A binder for UPF0179 protein ENT90_03450, from Thermoprotei, faces a chemically mixed site. Aromatic and aliphatic side chains lie among charges of both signs, spread over strands, loops and a little helix, so covering the greasy patches also means accommodating their polar neighbors. All structures and outcomes here come from a computational model, and none has been tested experimentally.

The target sequence, which may be one domain of the protein, is: MITLISYLTAREGFKFVFTGPSAECTNCRFNYVCNGKLRVGQVYEVVKVYGIRNKCPINEYVTTVEVREATVDLALSSKLVVEGMTLTYVKMVCDRVRCGNYPKCVPELIIRPVKIKVVRVLGRVDCPKKLELSNVEAKIVDTLSTT

The starting design, a 94-residue helical minibinder, is: SREAFFRLFDKFMRFMERVIRRFPLDPDEYERLRRRIRRNRRTIPLLDAKYGAVELFIKVRREMARKGVSEEDRQQVYQKLSQLLYDLRWVAEQ

Binder helix 1 sits by target L8, N59 and E60, helix 3 faces target V97, R98 and Y102, and helix 4 runs across target F14 to V17 and E108. Mutations are always in the binder. Each step is made on, and compared with, the working design, meaning the best so far.

The first step, E55Y in helix 3, leaves predicted affinity about the same. The glutamate rests against target V97, while the tyrosine finds no lasting partner. That contact appears to be worth little, and the mutation is not kept.

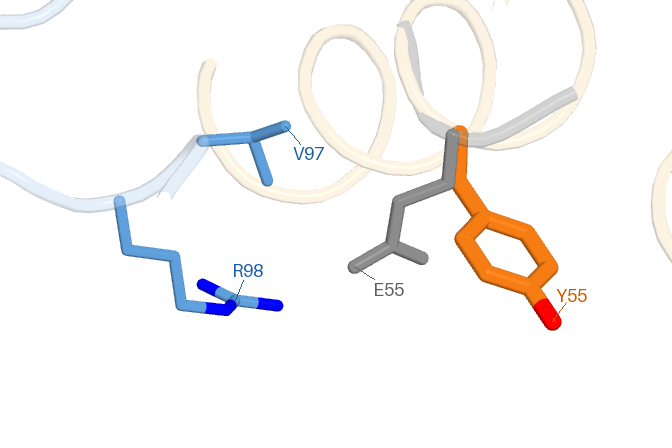
Close-up of E55Y near target V97 and R98, with the old side chain in gray, the new one in orange and target residues in blue. In every panel, a dashed line is a polar contact in that particular model; the discussion ignores those that don't recur across predictions.

R7K with R89A underperforms in silico. In helix 1, the lysine stays against target L8 but trades a salt bridge with target E60 for a hydrogen bond to target Y7. In helix 4, alanine gives up the arginine's contact with target P103 and its salt bridge to target E108. Binder K50 and Q83 lose contacts too, and the cost cannot be assigned to either mutation alone.

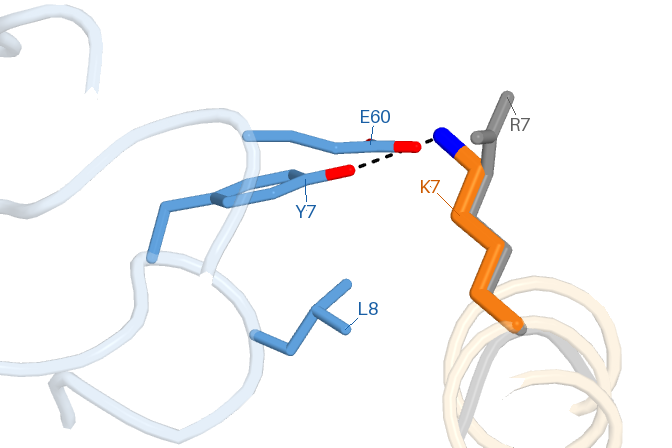
Close-up of R7K with target Y7, L8 and E60.

With K50S and V91F, the modelled interaction holds steady. Serine drops the helix 3 salt bridge to target E108, while phenylalanine in helix 4 settles against target T9 and R11, where valine only grazed target L8 and T9. A loss and a gain may cancel, or both may be minor. Neither mutation is retained.

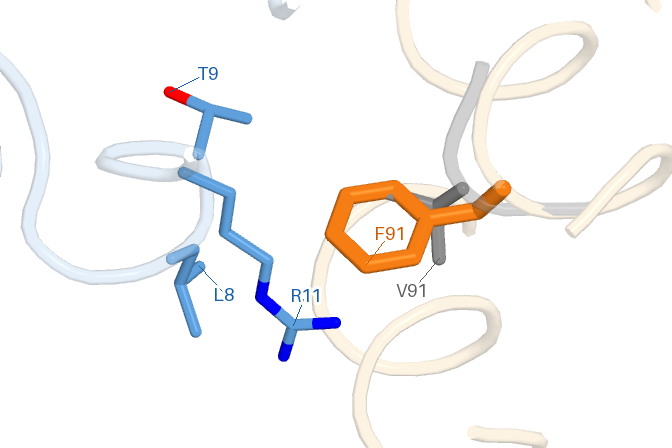
Close-up of V91F with target L8, T9 and R11.

R89K on its own is predicted to diminish binding. Lysine keeps the positive charge, yet it loses the salt bridge to target E108 and only brushes target P103. Charge alone is evidently insufficient: arginine's longer reach and flat guanidinium group probably let it engage both residues at once.

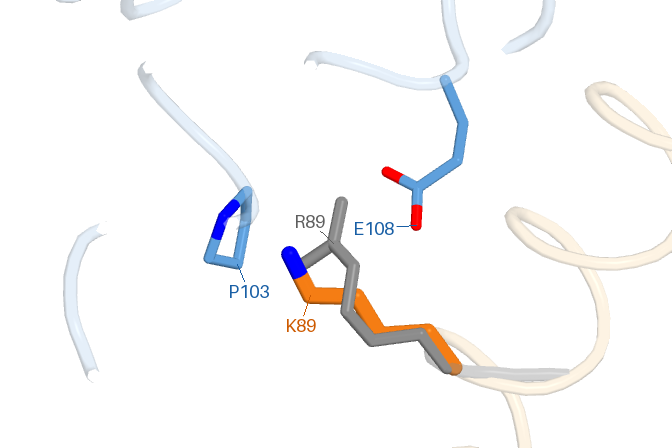
Close-up of R89K with target P103 and E108.

Predicted affinity decreases when I58L is paired with D87L. Position 58, in helix 3, stays at the fringe of target V97 and Y102 with either side chain. In helix 4, leucine keeps the aspartate's contact with target F14 but not with T9, and binder Q83 shifts from target F16 and the V17 backbone to T19. The helix may sit less well, though the two mutations are not separated.

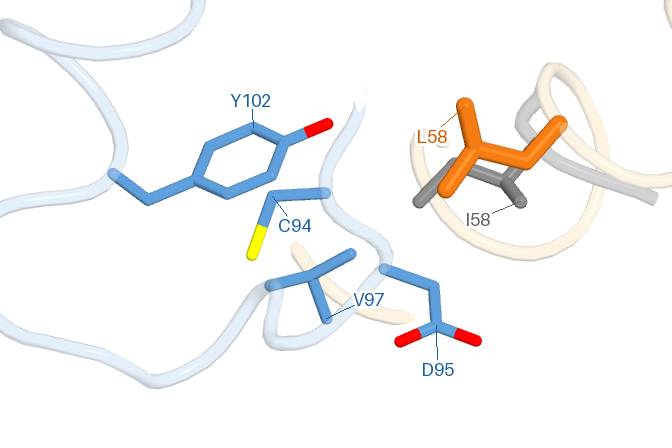
Close-up of I58L with target C94, D95, V97 and Y102.

The next step combines Y86T with R89K, and the modelled interaction gets weaker. The tyrosine in helix 4 spans target F14, K15, E108 and L109, whereas the small threonine reaches only L109. Lysine again fails to pair with target E108. Losing the ring looks costly, but R89K is unfavorable by itself, so the share due to Y86T is unknown.

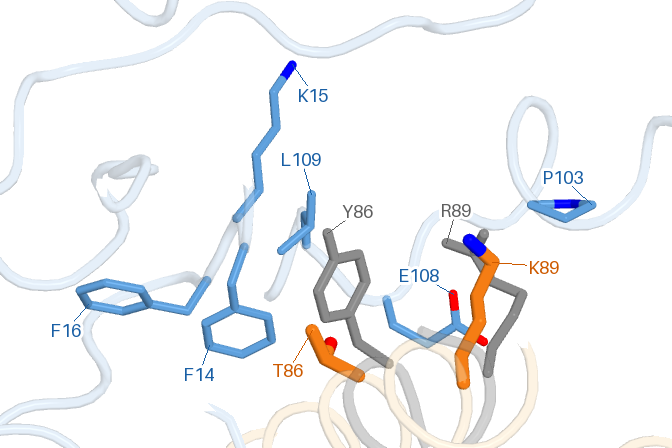
Close-up of Y86T and R89K with target F14, K15, F16, P103, E108 and L109.

Q75E makes no appreciable difference in silico. The glutamine in helix 4 skims target I111 and R112, and glutamate turns this into a salt bridge with R112, while binder K11 loses its hydrogen bond to target N59. An ion pair at the rim may gain little over contact with water. The working design keeps Q75.

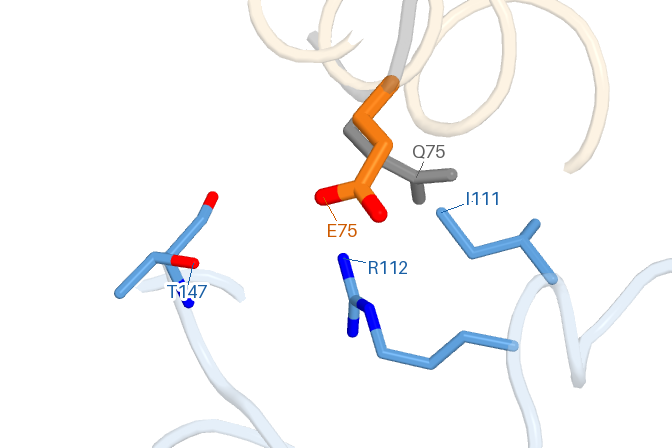
Close-up of Q75E with target I111, R112 and T147.

Q83M and L85I, both in helix 4, together leave predicted binding essentially unchanged. Glutamine lies against target F16 and hydrogen-bonds to the V17 backbone, while methionine instead nestles against target V17, T19 and E108. Position 85 remains marginal. The new packing may offset the lost hydrogen bond and the lost salt bridges of binder D48 and K50. The pair is set aside.

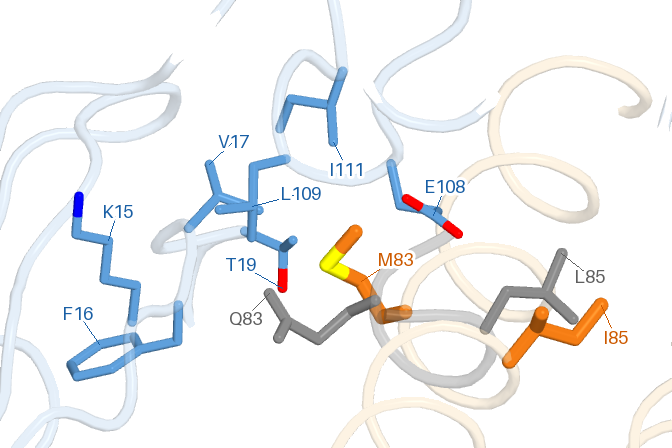
Close-up of Q83M and L85I with target K15, F16, V17, T19, E108, L109 and I111.

Combining E55Y with R89D makes predicted affinity decrease sharply. Neither new side chain holds on to the target, so the contacts with target V97, P103 and E108 made from these positions disappear. Since E55Y alone is neutral, the likely cause is R89D, which replaces the partner of target E108 with another acid.

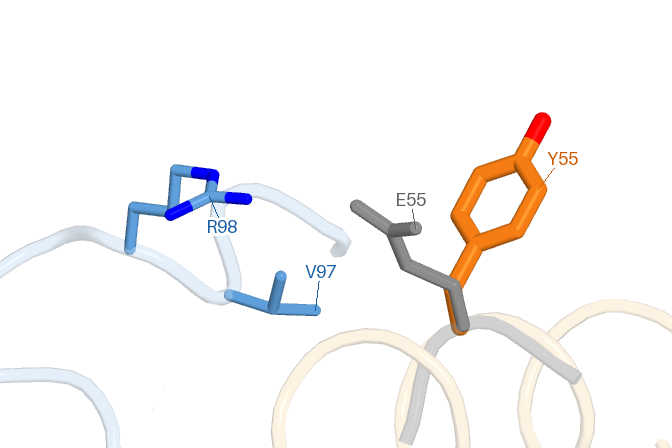
Close-up of E55Y with target V97 and R98.

L8V with V54N outperforms the working design in silico. In helix 1, valine touches target L8 just as the binder's leucine did. In helix 3, asparagine preserves the contact with target V97 and replaces nonpolar contact with target Y102 by a hydrogen bond, although binder R7 loses its salt bridge to target E60. An amide suits a tyrosine hydroxyl, which is a plausible explanation, but neither mutation is tested alone. Both enter the working design.

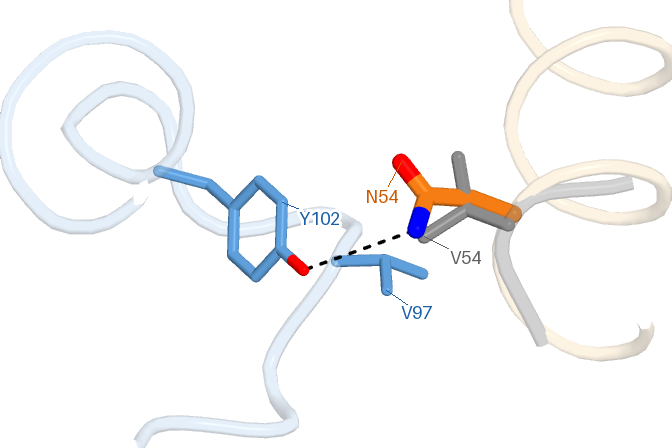
Close-up of V54N with target V97 and Y102.

After W90S, the modelled interaction is much weaker. The tryptophan in helix 4 covers target T9, R11, G13 and F14. Serine hydrogen-bonds to R11 and still touches F14, but leaves the rest bare, and binder N54, Q75 and D87 also lose contacts. A small polar group apparently cannot replace a ring on this patch.

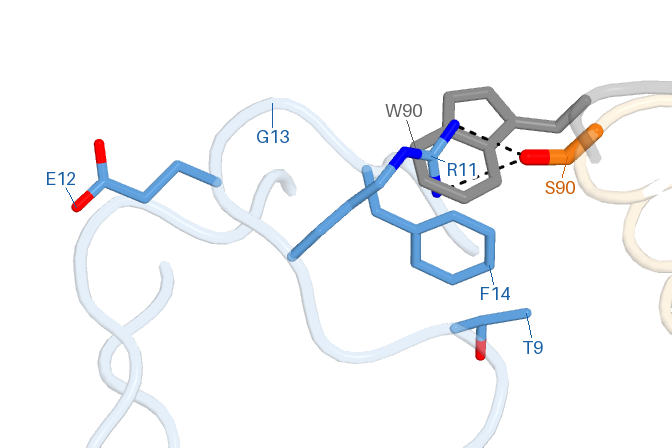
Close-up of W90S with target T9, R11, E12, G13 and F14.

I58L together with R89I is predicted to diminish binding severely. In the working design, I58 leans on target D95, and R89 holds target P103 and E108. The variant cannot be placed reliably on the target, so its contacts cannot be read. Isoleucine has no way to form the salt bridge, which fits earlier results at position 89, but I58L may contribute.

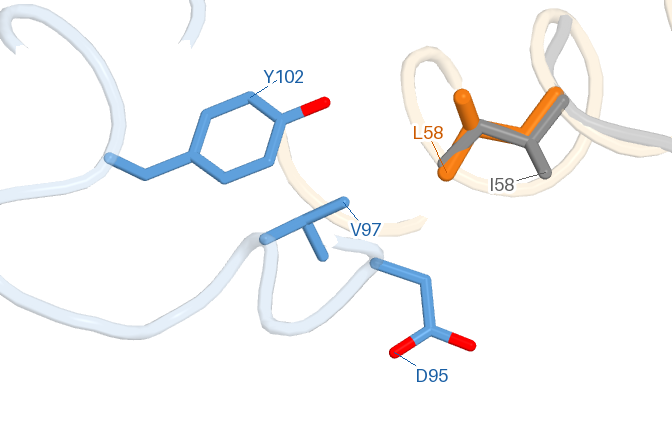
Close-up of I58L with target D95, V97 and Y102, with the variant laid onto the earlier design's pose.

W90F is predicted to boost binding. Phenylalanine lets go of target T9 but still covers R11, G13 and F14. Binder Q83 gains a hydrogen bond to the backbone of target K15, while binder Q75 loses one to that of target I111. Taken with W90S, this suggests that the patch needs a ring and that the smaller one lets helix 4 seat better. F90 joins the working design.

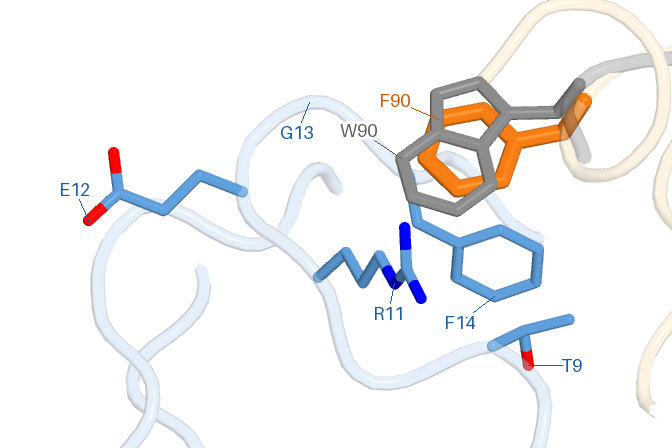
Close-up of W90F with target T9, R11, E12, G13 and F14.

R89D, now by itself, underperforms by a wide margin in silico. Where arginine paired with target E108, aspartate brings a negative charge close to it. Binder Y86 also loses its contact with target E108 and its hydrogen bond to the target K15 backbone, so repulsion probably disturbs the neighborhood as well as removing the salt bridge.

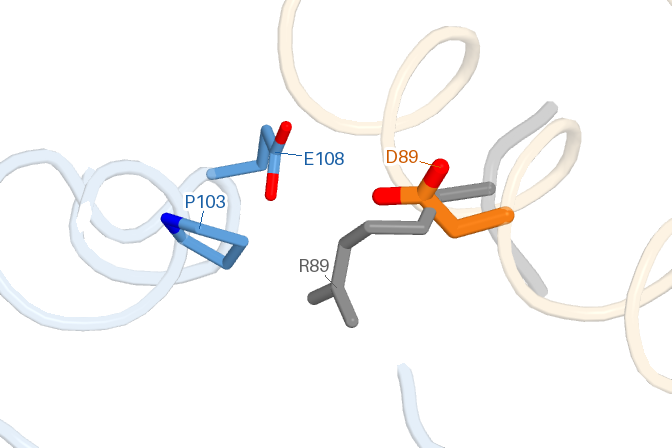
Close-up of R89D with target P103 and E108.

Predicted affinity decreases with D48H, in helix 3. The aspartate, paired with target R98 in the starting design, has no persistent contact by now, and histidine only grazes R98. The hydrogen bond from binder N54 to target Y102 goes too. An acid may be the better neighbor for arginine, but the contacts do not clearly explain the result.

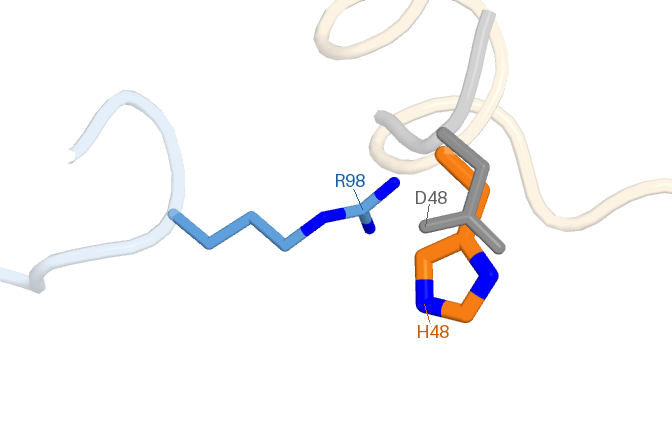
Close-up of D48H with target R98.

I58V plus L85Y makes the modelled interaction far weaker. The shorter valine loosens the contact with target D95, while tyrosine presses against target E108, which leucine hardly reached. Binder K50 loses its salt bridge to that glutamate, and binder N54 and Q83 lose hydrogen bonds. Crowding at target E108, poorer packing from position 58, or both could be responsible.

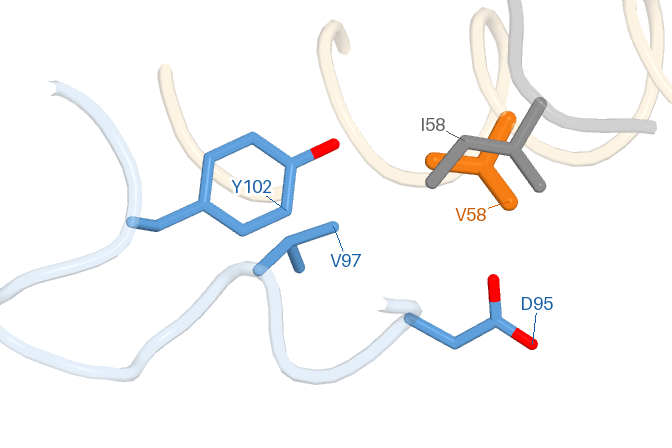
Close-up of I58V with target D95, V97 and Y102.

E55D with D87N performs on a par with the working design in silico and is not adopted. Aspartate 55 exchanges contact with target V97 for a salt bridge to target R98. Asparagine 87 keeps the contacts with target T9 and F14, suggesting that charge matters little there. Binder N54 loses its hydrogen bond to target Y102 with no net penalty, so that bond is either compensated or modest in value.

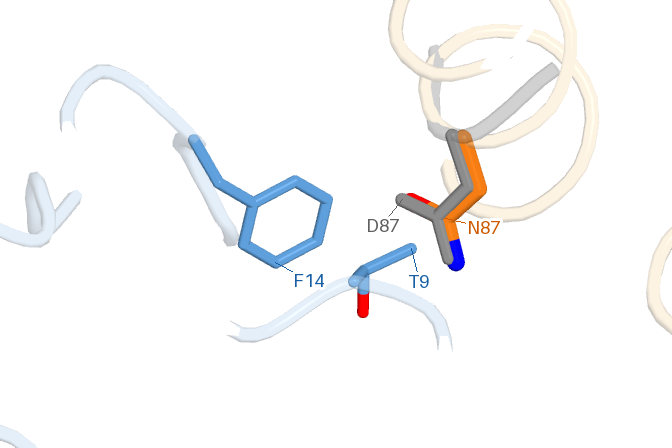
Close-up of D87N with target T9 and F14.

R7V with K11S is predicted to diminish binding. Valine still touches target L8 but cannot make the arginine's hydrogen bond to target Y7, and serine falls short of target N59, the lysine's partner. Binder Q83 also loses its bond to the target K15 backbone. Long polar side chains seem useful on helix 1, though their separate roles are unresolved.

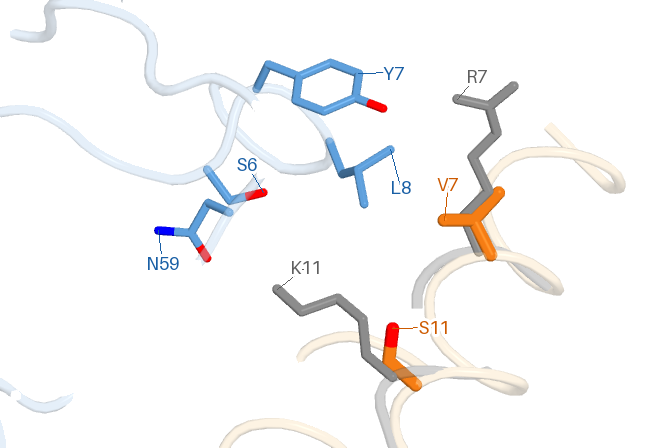
Close-up of R7V and K11S with target S6, Y7, L8 and N59.

The best design overall carries L8V, V54N and W90F. It far outperforms the starting design in silico, and its interface is modelled with confidence.

Its sequence is: SREAFFRVFDKFMRFMERVIRRFPLDPDEYERLRRRIRRNRRTIPLLDAKYGANELFIKVRREMARKGVSEEDRQQVYQKLSQLLYDLRFVAEQ

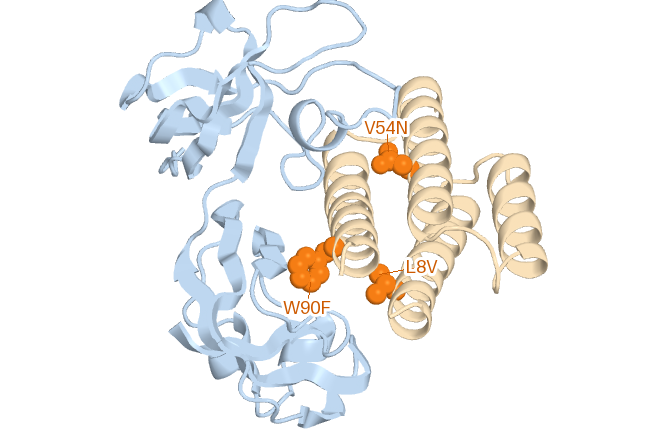
The whole final complex, with the target in pale blue, the binder in pale orange and side chains that differ from the start as orange spheres.

For this target, the predictions favor an interface built around binder helix 4. The clearest requirements are arginine at 89, reaching target P103 and E108, and an aromatic ring at 90 over target R11, G13 and F14, with phenylalanine preferred to tryptophan. Binder Y86 spans target F14, K15, E108 and L109, and Q83 bonds to the strand backbone, although evidence on both comes only from paired mutations, and methionine is tolerated at 83.

On helix 3, the favored design places N54 by target V97 and Y102, keeps D48, and sets I58 and R62 against target D95. On helix 1, it has V8 against target L8, with long hydrogen-bond donors at 7 and 11. Binder positions 55 and 75 look permissive, and new salt bridges there bring no net predicted gain. The predictions argue most strongly against an acid at 89 or a small polar residue at 90, and they also disfavor lysine at 89, histidine at 48 and, less certainly, changes at 58 or extra bulk at 85 beside target E108.